The target was an anti-sigma factor antagonist from Rhodospirillales, or possibly a single domain of that protein. The site bound by the antibody Fv spanned strands near the N terminus, one face of a neighboring helix and the adjoining loops.

Target sequence: MEKRGIQYRLADDGDHLTVALEGRLDFAAERQFQELLADLVVSRKRRVTFDLSGLSHIDSVGLGLLYIAREDLGKVNIALALLRPRETVLRMLELTETTKIFAITR

Starting Fv: VH: QVQLVESGGGLIQPGGSLRLSCAVSGFSISITKMTWVRQAPGKGLEWVSVIKPFGRTYYADSVVGRFTISRDNSKNTLYLQMNSLRAEDTAVYYCASGTNNYFNLYYLEYWGQGTLVTVSS VL: DIQMTQSPSTLSASVGDRVTITCRASQSFDISVAWYQQKPGKAPKLLIYDDDKLASGVPSRFSGSGSGTEFTLTISSLQPDDFATYYCQQYYNIQYTTFGQGTKVDIK

Modelled complex:
């Protein structure tokens, strides 16, 4: 059985945290992403940025995970932004009008 | 170069308390998952506890309520406070870490040399 | 909790032999498995991670395979340096990890 999902790295810059996501944001990543989110909500950061440049794929489950992250982080006053979505990931965010919901930097 | 150095082991009576330390160099423990694993004499490896970035912690059922994992980021040092010690807690205690590049990985790439805790009357 | 059972518990083999150690999970989840080597008086050393990926500096005679509930560590041609105890480790539940009980490899 082949493992799928995401990997991530943290870059801590005081009150701003960058999370570099790699791989695929889909159902296989759900457990890993929920654990990441649980850590982020207690991080006491003011801002979190998901760097999507290493993300090769996102589907409807992955979009839902991003919306859940925005909601949960917002409850603890952490602003969530997205950075450098590429290719098919960028197209999915545009087609679903997710670009109107999130602060996104190209 | 990554180095993990445990200290604080020794002989203690049942019911006693002991605090283990793990001094870390080569990476920052503040954004890294840090783990304690123990090995009773002649036995296998047993996971004990983990502390995740930003302070979430988990414990094996055998130690929950008695042991507390913590860290001091300014000293880059991991701790294990062990209370209400029992004979079955006798073991070499290792601190261990995965890679600092991927925090959702649970394999343990870096290990200290271990520190022996003996709980005996 | 997912229990990991290794087999065999001990084995003896000659230099040059192909050695296979098996680790079975109690449940068929989407687990990942790592393998460790431990020599007497030393800390464990990572050999294999994510089932089949070789850790840095580990000789290519070591390989991992498996999926579902069964995972194997293979040493293609046993060397004198491979005398050790080997442990598998599962990491499905990201709060918990469990180790197999170990396999001691004696070299004749």
């Amino acid at each position: 059985m082949e493992k799928r999902g995401i990997q991530y790295r943290l870059a801590d810059d005081g009150d701003h945290l960058t999370v570099a996501l790699e791989g695929r944001l889909d159902f296989a990543a759900e457990r890993q992403f929920q654990e990441l989110l649980a850590d982020l909500v207690v991080s006491r950061k003011r801002r979190v940025t998901f760097d999507l440049s290493g993300l090769s794929h996102i589907d409807s489950v992955g979009l839902g995970l991003l919306y859940i992250a925005r909601e949960d982080l917002g409850k603890v006053n952490i602003a969530l932004a997205l950075l450098r979505p590429r290719e098919t990931v960028l197209r999915m965010l545009e087609l679903t009008e997710t670009t109107k919901i999130f602060a996104i930097t190209r | 170069q990554v180095q993990l150095v445990e200290s604080g082991g020794g002989l203690i009576q049942p019911g006693g308390s002991l605090r283990l330390s793990c001094a870390v160099s080569g990476f920052s423990i503040s954004i890294t998952k840090m783990t304690w694993v123990r090995q009773a004499p002649g036995k296998g490896l047993e996971w004990v506890s983990v502390i995740k970035p930003f302070g979430r912690t988990y414990y094996a059922d055998s130690v929950v309520g008695r042991f507390t994992i913590s860290r001091d980021n300014s000293k880059n040092t991991l701790y294990l406070q062990m209370n209400s010690l029992r004979a079955e807690d006798t073991a070499v205690y290792y601190c261990a870490s995965g890679t600092n590049n991927y925090f959702n990985l649970y394999y343990l790439e870096y290990w200290g040399q271990g520190t022996l805790v003996t709980v005996s009357s | 909790d997912i229990q990991m059972t290794q087999s065999p518990s001990t084995l003896s083999a000659s230099v040059g032999d192909r050695v296979t150690i098996t680790c079975r999970a109690s449940q068929s989840f989407d687990i990942s498995v790592a393998w460790y080597q431990q020599k007497p008086g030393k800390a464990p050393k990572l050999l294999i991670y994510d089932d089949d990926k070789l850790a840095s500096g580990v000789p290519s005679r070591f390989s991992g395979s498996g999926s579902g509930t069964e995972f194997t560590l293979t040493i293609s041609s046993l060397q004198p340096d491979d005398f050790a105890t080997y442990y598998c480790q599962q990491y499905y539940n990201i709060q918990y990890t469990t180790f197999g009980q170990g396999t001691k490899v004696d070299i004749k």

All structures and all effects on binding came from computation, and none was measured. Antibody residues carry the prefix H: (heavy chain) or L: (light chain), and target residues carry none. Numbering is sequential along each chain and follows no antibody convention.

In the starting model, CDR-H3 lay along the target strand from I6 to L10. CDR-H2 met the acidic helix residues E35 and D39 and a hydrophobic patch formed by L10, L17 and V42, while the light chain reached K3, R31 and E35. Each mutant was built from and compared with the baseline, meaning the best design up to that point.

The first mutant was H:N104S/L:F29V. In CDR-H3, H:N104 had hydrogen-bonded to the I6 backbone and rested against Y8, whereas L:F29 in CDR-L1 had no stable target contact. The pair was predicted to be harmless but brought no gain, so the baseline stood. Serine stayed against Y8 without the bond to I6, and the light chain lost its hold on K3 while L:I94 reached Q32. A small, neutral polar residue thus seemed tolerable at position H:104.

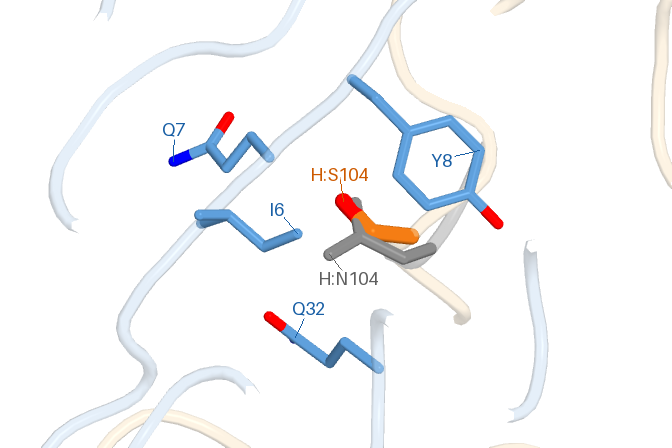
H:N104S near target I6, Q7, Y8 and Q32, with the old side chain in gray, the new one in orange and target residues in blue. Each close-up shows one of several predicted models, with close polar atoms joined by dashes; some don't hold up in repeat predictions, and the text doesn't count them.

H:N104R changed only that asparagine, the partner of I6 and Y8. The substitution was predicted to be harmful. Arginine left both partners to contact K3, Q32 and the R4 backbone, and H:F103 lost L10. New light-chain bonds to K3 and R31 did not compensate. The long side chain probably disturbed the seating of CDR-H3 on the strand.

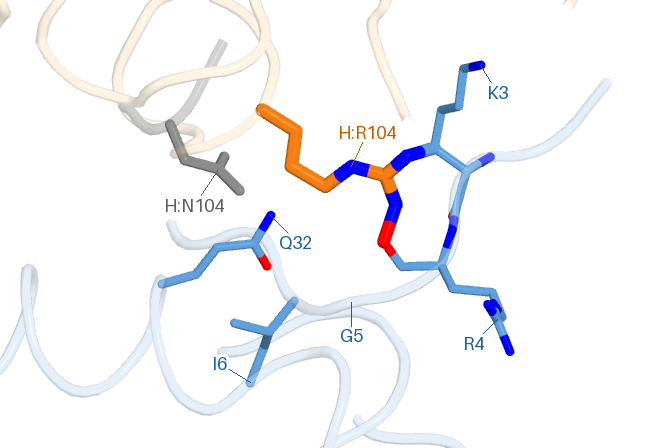
H:N104R with target K3, R4, G5, I6 and Q32, the old binder superimposed on the new pose.

H:R56A/L:D51E altered charged residues in CDR-H2 and CDR-L2. H:R56 had formed salt bridges with E35 and D39, bonded to the E35 backbone and lain across A38 and V42; L:D51 had paired with K3. The prediction was that these mutations were harmful. Neither new residue held a stable contact, and H:F54 lost K45. Lost charge pairing was the likely cost, although it could not be apportioned between the sites.

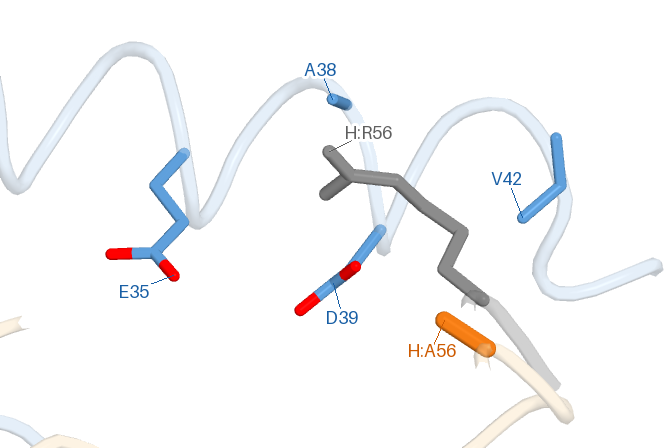
H:R56A beside target E35, A38, D39 and V42.

In H:I31S/H:Y102F, the CDR-H1 isoleucine had touched D12, and the CDR-H3 tyrosine had covered Q7, R9 and E22, with a hydrogen bond to E22. The changes were predicted to be harmless, without benefit, and were not kept. Serine lost D12 and H:L105 lost Q7, but phenylalanine covered the same surface as tyrosine and added Y8. The tyrosine hydroxyl therefore appeared dispensable.

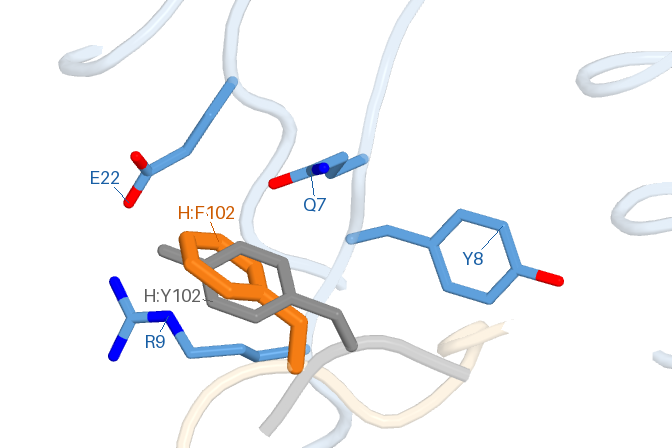
H:Y102F against target Q7, Y8, R9 and E22.

H:Y102F/H:F103V joined the same mutation over Q7, R9 and E22 to one at its neighbor, which had contacted Y8 and L10 and formed a backbone-to-backbone hydrogen bond with Y8. This combination was predicted to be helpful and became the baseline. H:F102 again added Y8, and valine preserved the contacts of the ring it replaced. A β-branched residue favors an extended backbone and may have suited the strand pairing, but neither mutation was tested alone.

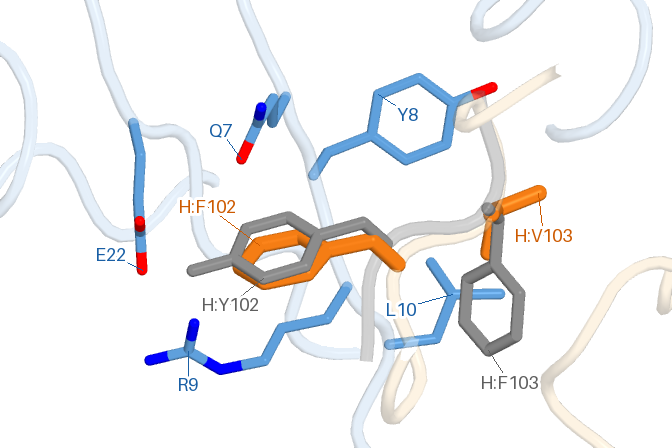
H:Y102F/H:F103V with target Q7, Y8, R9, L10 and E22.

H:I31G/H:N104M replaced an isoleucine that now touched L10 and D12 and an asparagine bonded to the backbones of I6 and Y8. Together they were predicted to be harmful. Glycine only grazed L10, and methionine lay against Q7, Y8 and Q32 without hydrogen bonds. Nonpolar bulk was probably a poor substitute for an amide beside the target backbone, though the glycine may also have contributed.

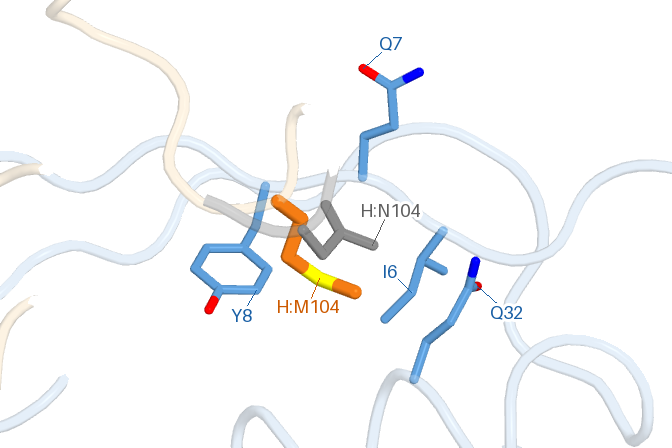
H:N104M among target I6, Q7, Y8 and Q32.

H:F54W/L:Y92D changed an aromatic residue in each chain. H:F54 in CDR-H2 had sat among L10, L17, D39, V42, S43 and K45, and L:Y92 in CDR-L3 had leaned on R31. The predicted effect was strongly harmful. Tryptophan lost D39 and V42, although L:D92 gained a salt bridge with R31 and L:D30 gained one with R4. The indole may have been too large for its site, or the tyrosine ring may have been worth more than the new charge pairs.

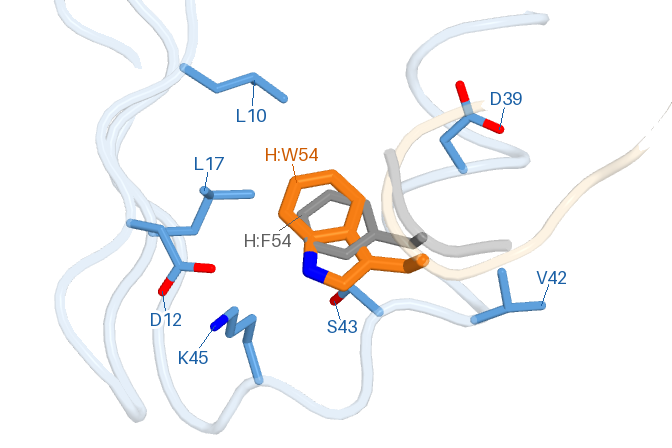
H:F54W surrounded by target L10, L17, D39, V42, S43 and K45.

L:S32N altered a CDR-L1 serine that had no consistent contact with the target. Predicted to be helpful, it was carried into the baseline. The asparagine only brushed R4, but H:N104 gained a hydrogen bond to Q32 and H:K52 settled against E35, while H:L105 lost Q7. The direct contact explained little, so the benefit may have come from a subtle repositioning of the Fv.

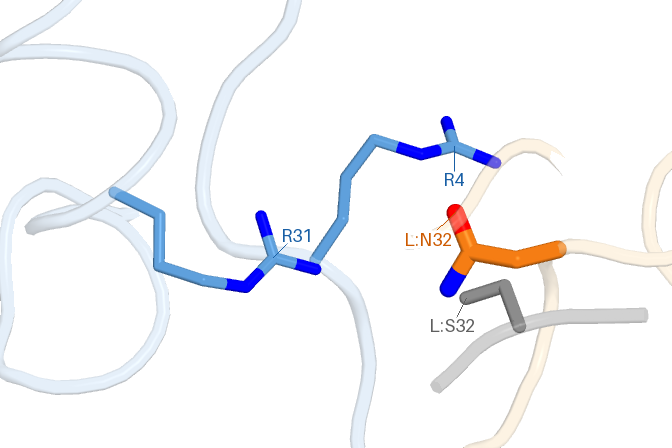
L:S32N with target R4 and R31.

In H:R56S/H:V103L, the arginine had paired with E35 and D39 and lain over A38 and V42, while the valine had contacted Y8 and L10. These mutations were predicted to be very harmful. Leucine kept the valine's contacts, including the backbone bond, but serine scarcely reached D39, and H:K52 and H:F54 lost packing against the helix. This pointed to the missing arginine, without excluding a cost from losing β-branching.

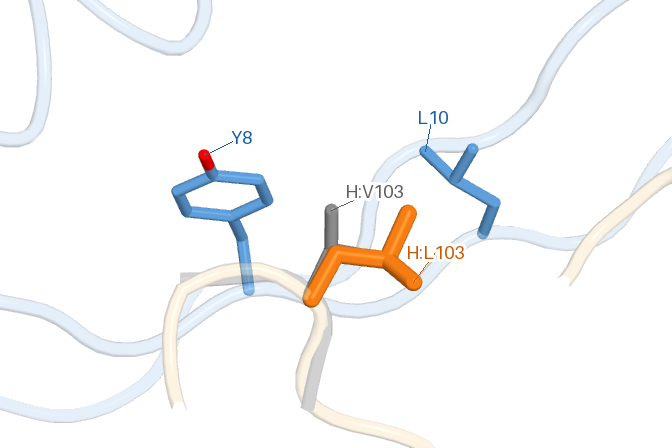
H:V103L next to target Y8 and L10.

H:F54M/H:R56K exchanged both the ring in the hydrophobic patch and the arginine paired with E35 and D39. The exchange was predicted to be harmful. Methionine retained L17, D39 and S43 but lost L10, V42 and K45, and lysine made only marginal contact with D39. Hydrophobicity and positive charge alone seemed insufficient, suggesting that the flat ring, the guanidinium group or both mattered.

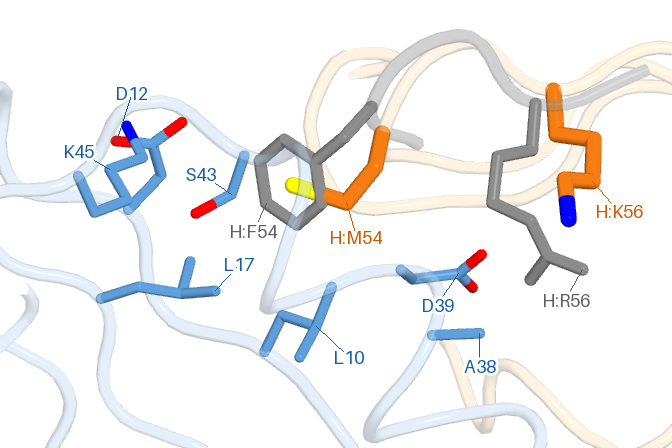
H:F54M/H:R56K with target L10, L17, A38, D39, S43 and K45.

H:N101E/L:Q95N involved a CDR-H3 asparagine that had lightly touched Y8 and R9 and a CDR-L3 glutamine that had just reached E35. The pair was predicted to be helpful, and both mutations entered the baseline. H:E101 formed a salt bridge with R9 and L:N95 hydrogen-bonded to E35, although H:K52 and H:Y58 lost some helix contacts. Turning loose contacts into defined polar ones probably explained the gain, to which either mutation could have contributed.

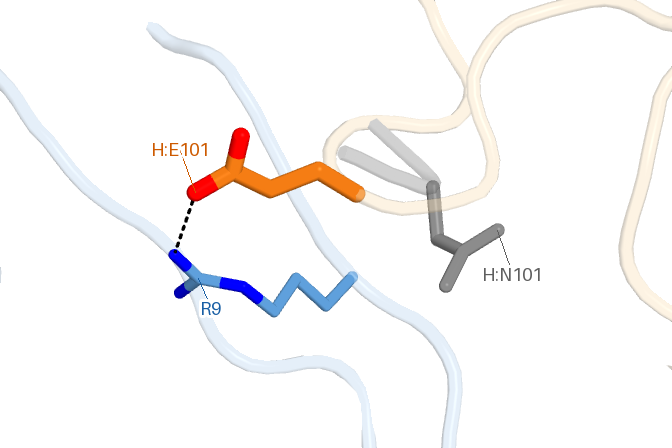
H:N101E beside target R9.

H:Y58H/H:F102Q replaced a CDR-H2 tyrosine in glancing contact with E35 and the ring covering Q7, Y8, R9 and E22. A harmful effect was predicted. Histidine had no stable partner, glutamine kept only Q7, and H:L105 and L:I31 both lost R4. Since tyrosine and phenylalanine had each covered the strand surface, loss of the aromatic ring at H:102 was the more plausible cause.

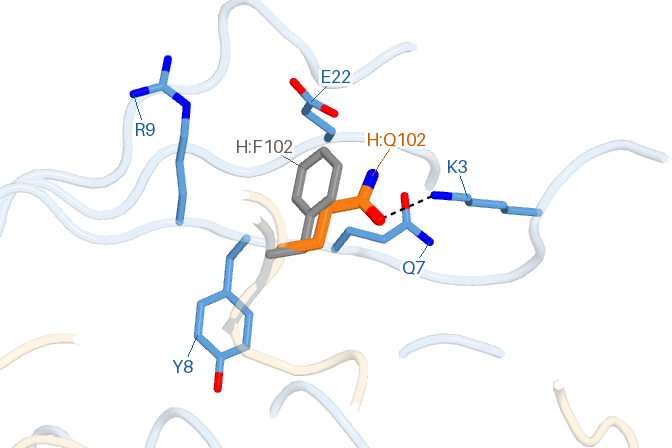
H:F102Q with target K3, Q7, Y8, R9 and E22.

In H:S30N/H:N104R, the CDR-H1 serine had no lasting contact, whereas the asparagine by now touched Q7 and hydrogen-bonded to Q32 and the backbones of I6 and Y8. The combination was predicted to be severely harmful. H:N30 gained a hydrogen bond to D12, but arginine kept only the bond to I6, and contacts with R4 and D39 were lost elsewhere. Arginine apparently could not reproduce the compact network of the amide.

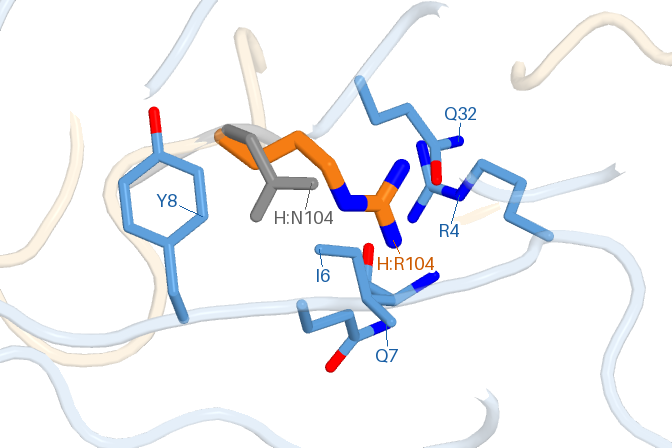
H:N104R near target R4, I6, Q7, Y8 and Q32.

H:N104R/L:I94V combined the same exchange at I6, Y8 and Q32 with shortening of a CDR-L3 isoleucine that had lain against R31, Q32 and E35. This too was predicted to be strongly harmful. Arginine touched Q7 and Q32 without hydrogen bonding, valine merely skimmed R31, and H:L105 and L:I31 lost R4. The mutant probably loosened the fit at the strand and the helix at once.

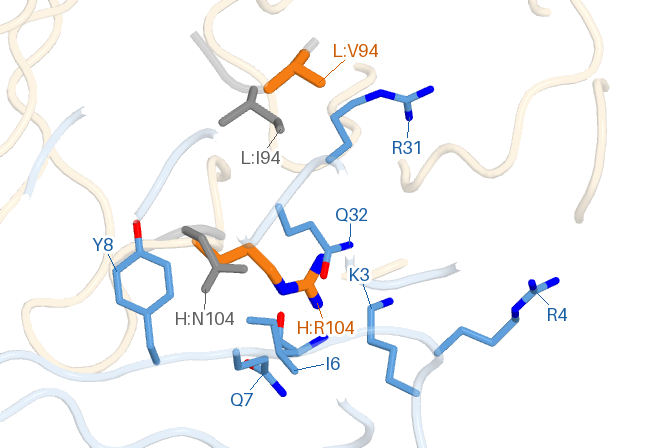
H:N104R/L:I94V with target R4, I6, Q7, Y8, R31 and Q32.

H:S28P/L:N93D changed a CDR-H1 serine with no stable target contact and a CDR-L3 asparagine that grazed R31. The mutations were predicted to be harmless, leaving the baseline unchanged. Proline found no partner, and aspartate stayed at the fringe of R31 without forming a salt bridge. Both positions were probably too peripheral for these changes to matter.

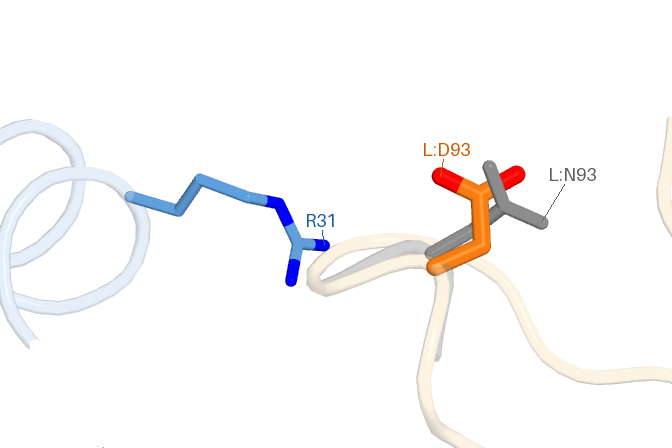
L:N93D beside target R31.

H:N104R/L:N93D paired that mutation near R31 with replacement of the asparagine bonded to I6, Y8 and Q32. The result was predicted to be harmful. Arginine bonded to Q7 and the I6 backbone but no longer to Y8 or Q32, L:D93 had no consistent contact, and L:I31 lost its bond to R4. Arginine was the likely cause, given its predicted harm when tested alone.

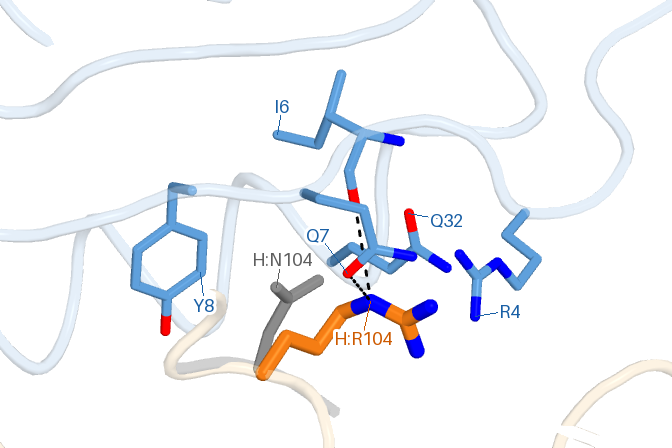
H:N104R among target R4, I6, Q7, Y8 and Q32.

H:F54D/H:N104D put aspartate in place of the ring against L10, L17 and V42 and the amide bonded to I6, Y8 and Q32. The pair was predicted to be highly harmful. The complex could not be modelled reliably, so no new contacts could be assigned. On chemical grounds, a carboxylate would be costly to bury in a hydrophobic patch beside D39, and it could not donate hydrogen bonds to the target backbone as asparagine can.

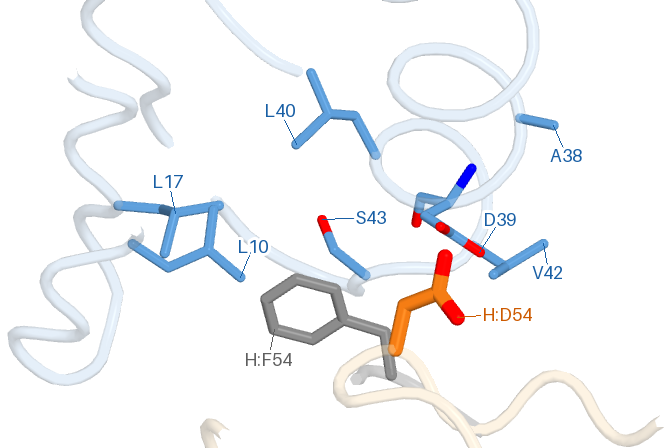
H:F54D with target L10, L17, A38, D39, V42 and S43, the mutant superimposed on the earlier design's pose.

L:I31L changed a CDR-L1 residue that had rested on K3 and R4 and bonded to R4 through its own backbone. The substitution was predicted to be harmless, with no advantage, and was not adopted. Leucine kept the hydrogen bond but lost the packing, suggesting that this packing contributed little.

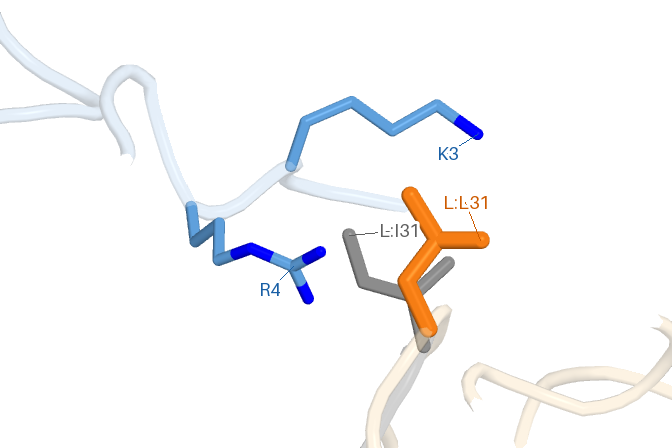
L:I31L next to target K3 and R4.

The best design overall carried H:N101E/H:Y102F/H:F103V/L:S32N/L:Q95N. It was predicted to bind far better than the starting Fv, and its interface was modelled with confidence.

Final Fv: VH: QVQLVESGGGLIQPGGSLRLSCAVSGFSISITKMTWVRQAPGKGLEWVSVIKPFGRTYYADSVVGRFTISRDNSKNTLYLQMNSLRAEDTAVYYCASGTNEFVNLYYLEYWGQGTLVTVSS VL: DIQMTQSPSTLSASVGDRVTITCRASQSFDINVAWYQQKPGKAPKLLIYDDDKLASGVPSRFSGSGSGTEFTLTISSLQPDDFATYYCQQYYNINYTTFGQGTKVDIK

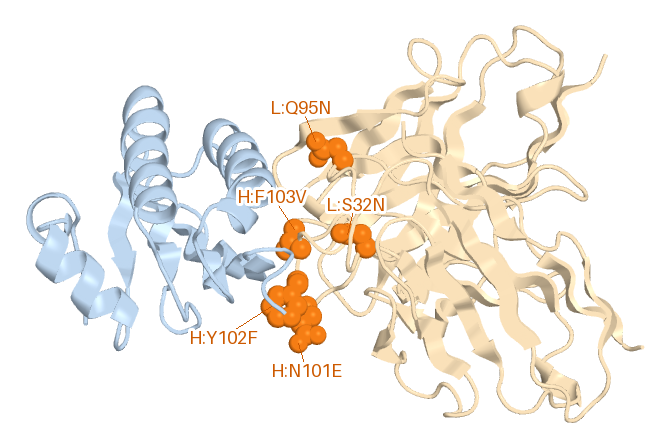
The whole final complex, with the target in pale blue, the Fv in pale orange and side chains that differ from the start as orange spheres.

Taken together, the predictions favored a binder that engaged both the strand and the helix. Along the strand, they favored an acidic H:101 opposite R9, an aromatic H:102 over Q7, Y8, R9 and E22, a valine at H:103 pairing its backbone with Y8, and a small, neutral polar H:104, where asparagine bonded to I6, Y8 and Q32. At the helix, they favored phenylalanine at H:54 in the hydrophobic patch, with H:K52 and H:R56 facing E35 and D39. In the light chain, the preferred residues were L:Y92 and L:I94 against R31, L:N95 bonded to E35 and L:N32 near R4. Most of these preferences rested on paired mutations and were correspondingly tentative.

The predictions most clearly disfavored arginine at H:104. They also went against mutants that placed methionine or aspartate there, replaced H:R56 even with lysine, removed the ring at H:102, or put a larger, more flexible or charged residue at H:54. New polar contacts at the rim did not make up for losses at these central positions.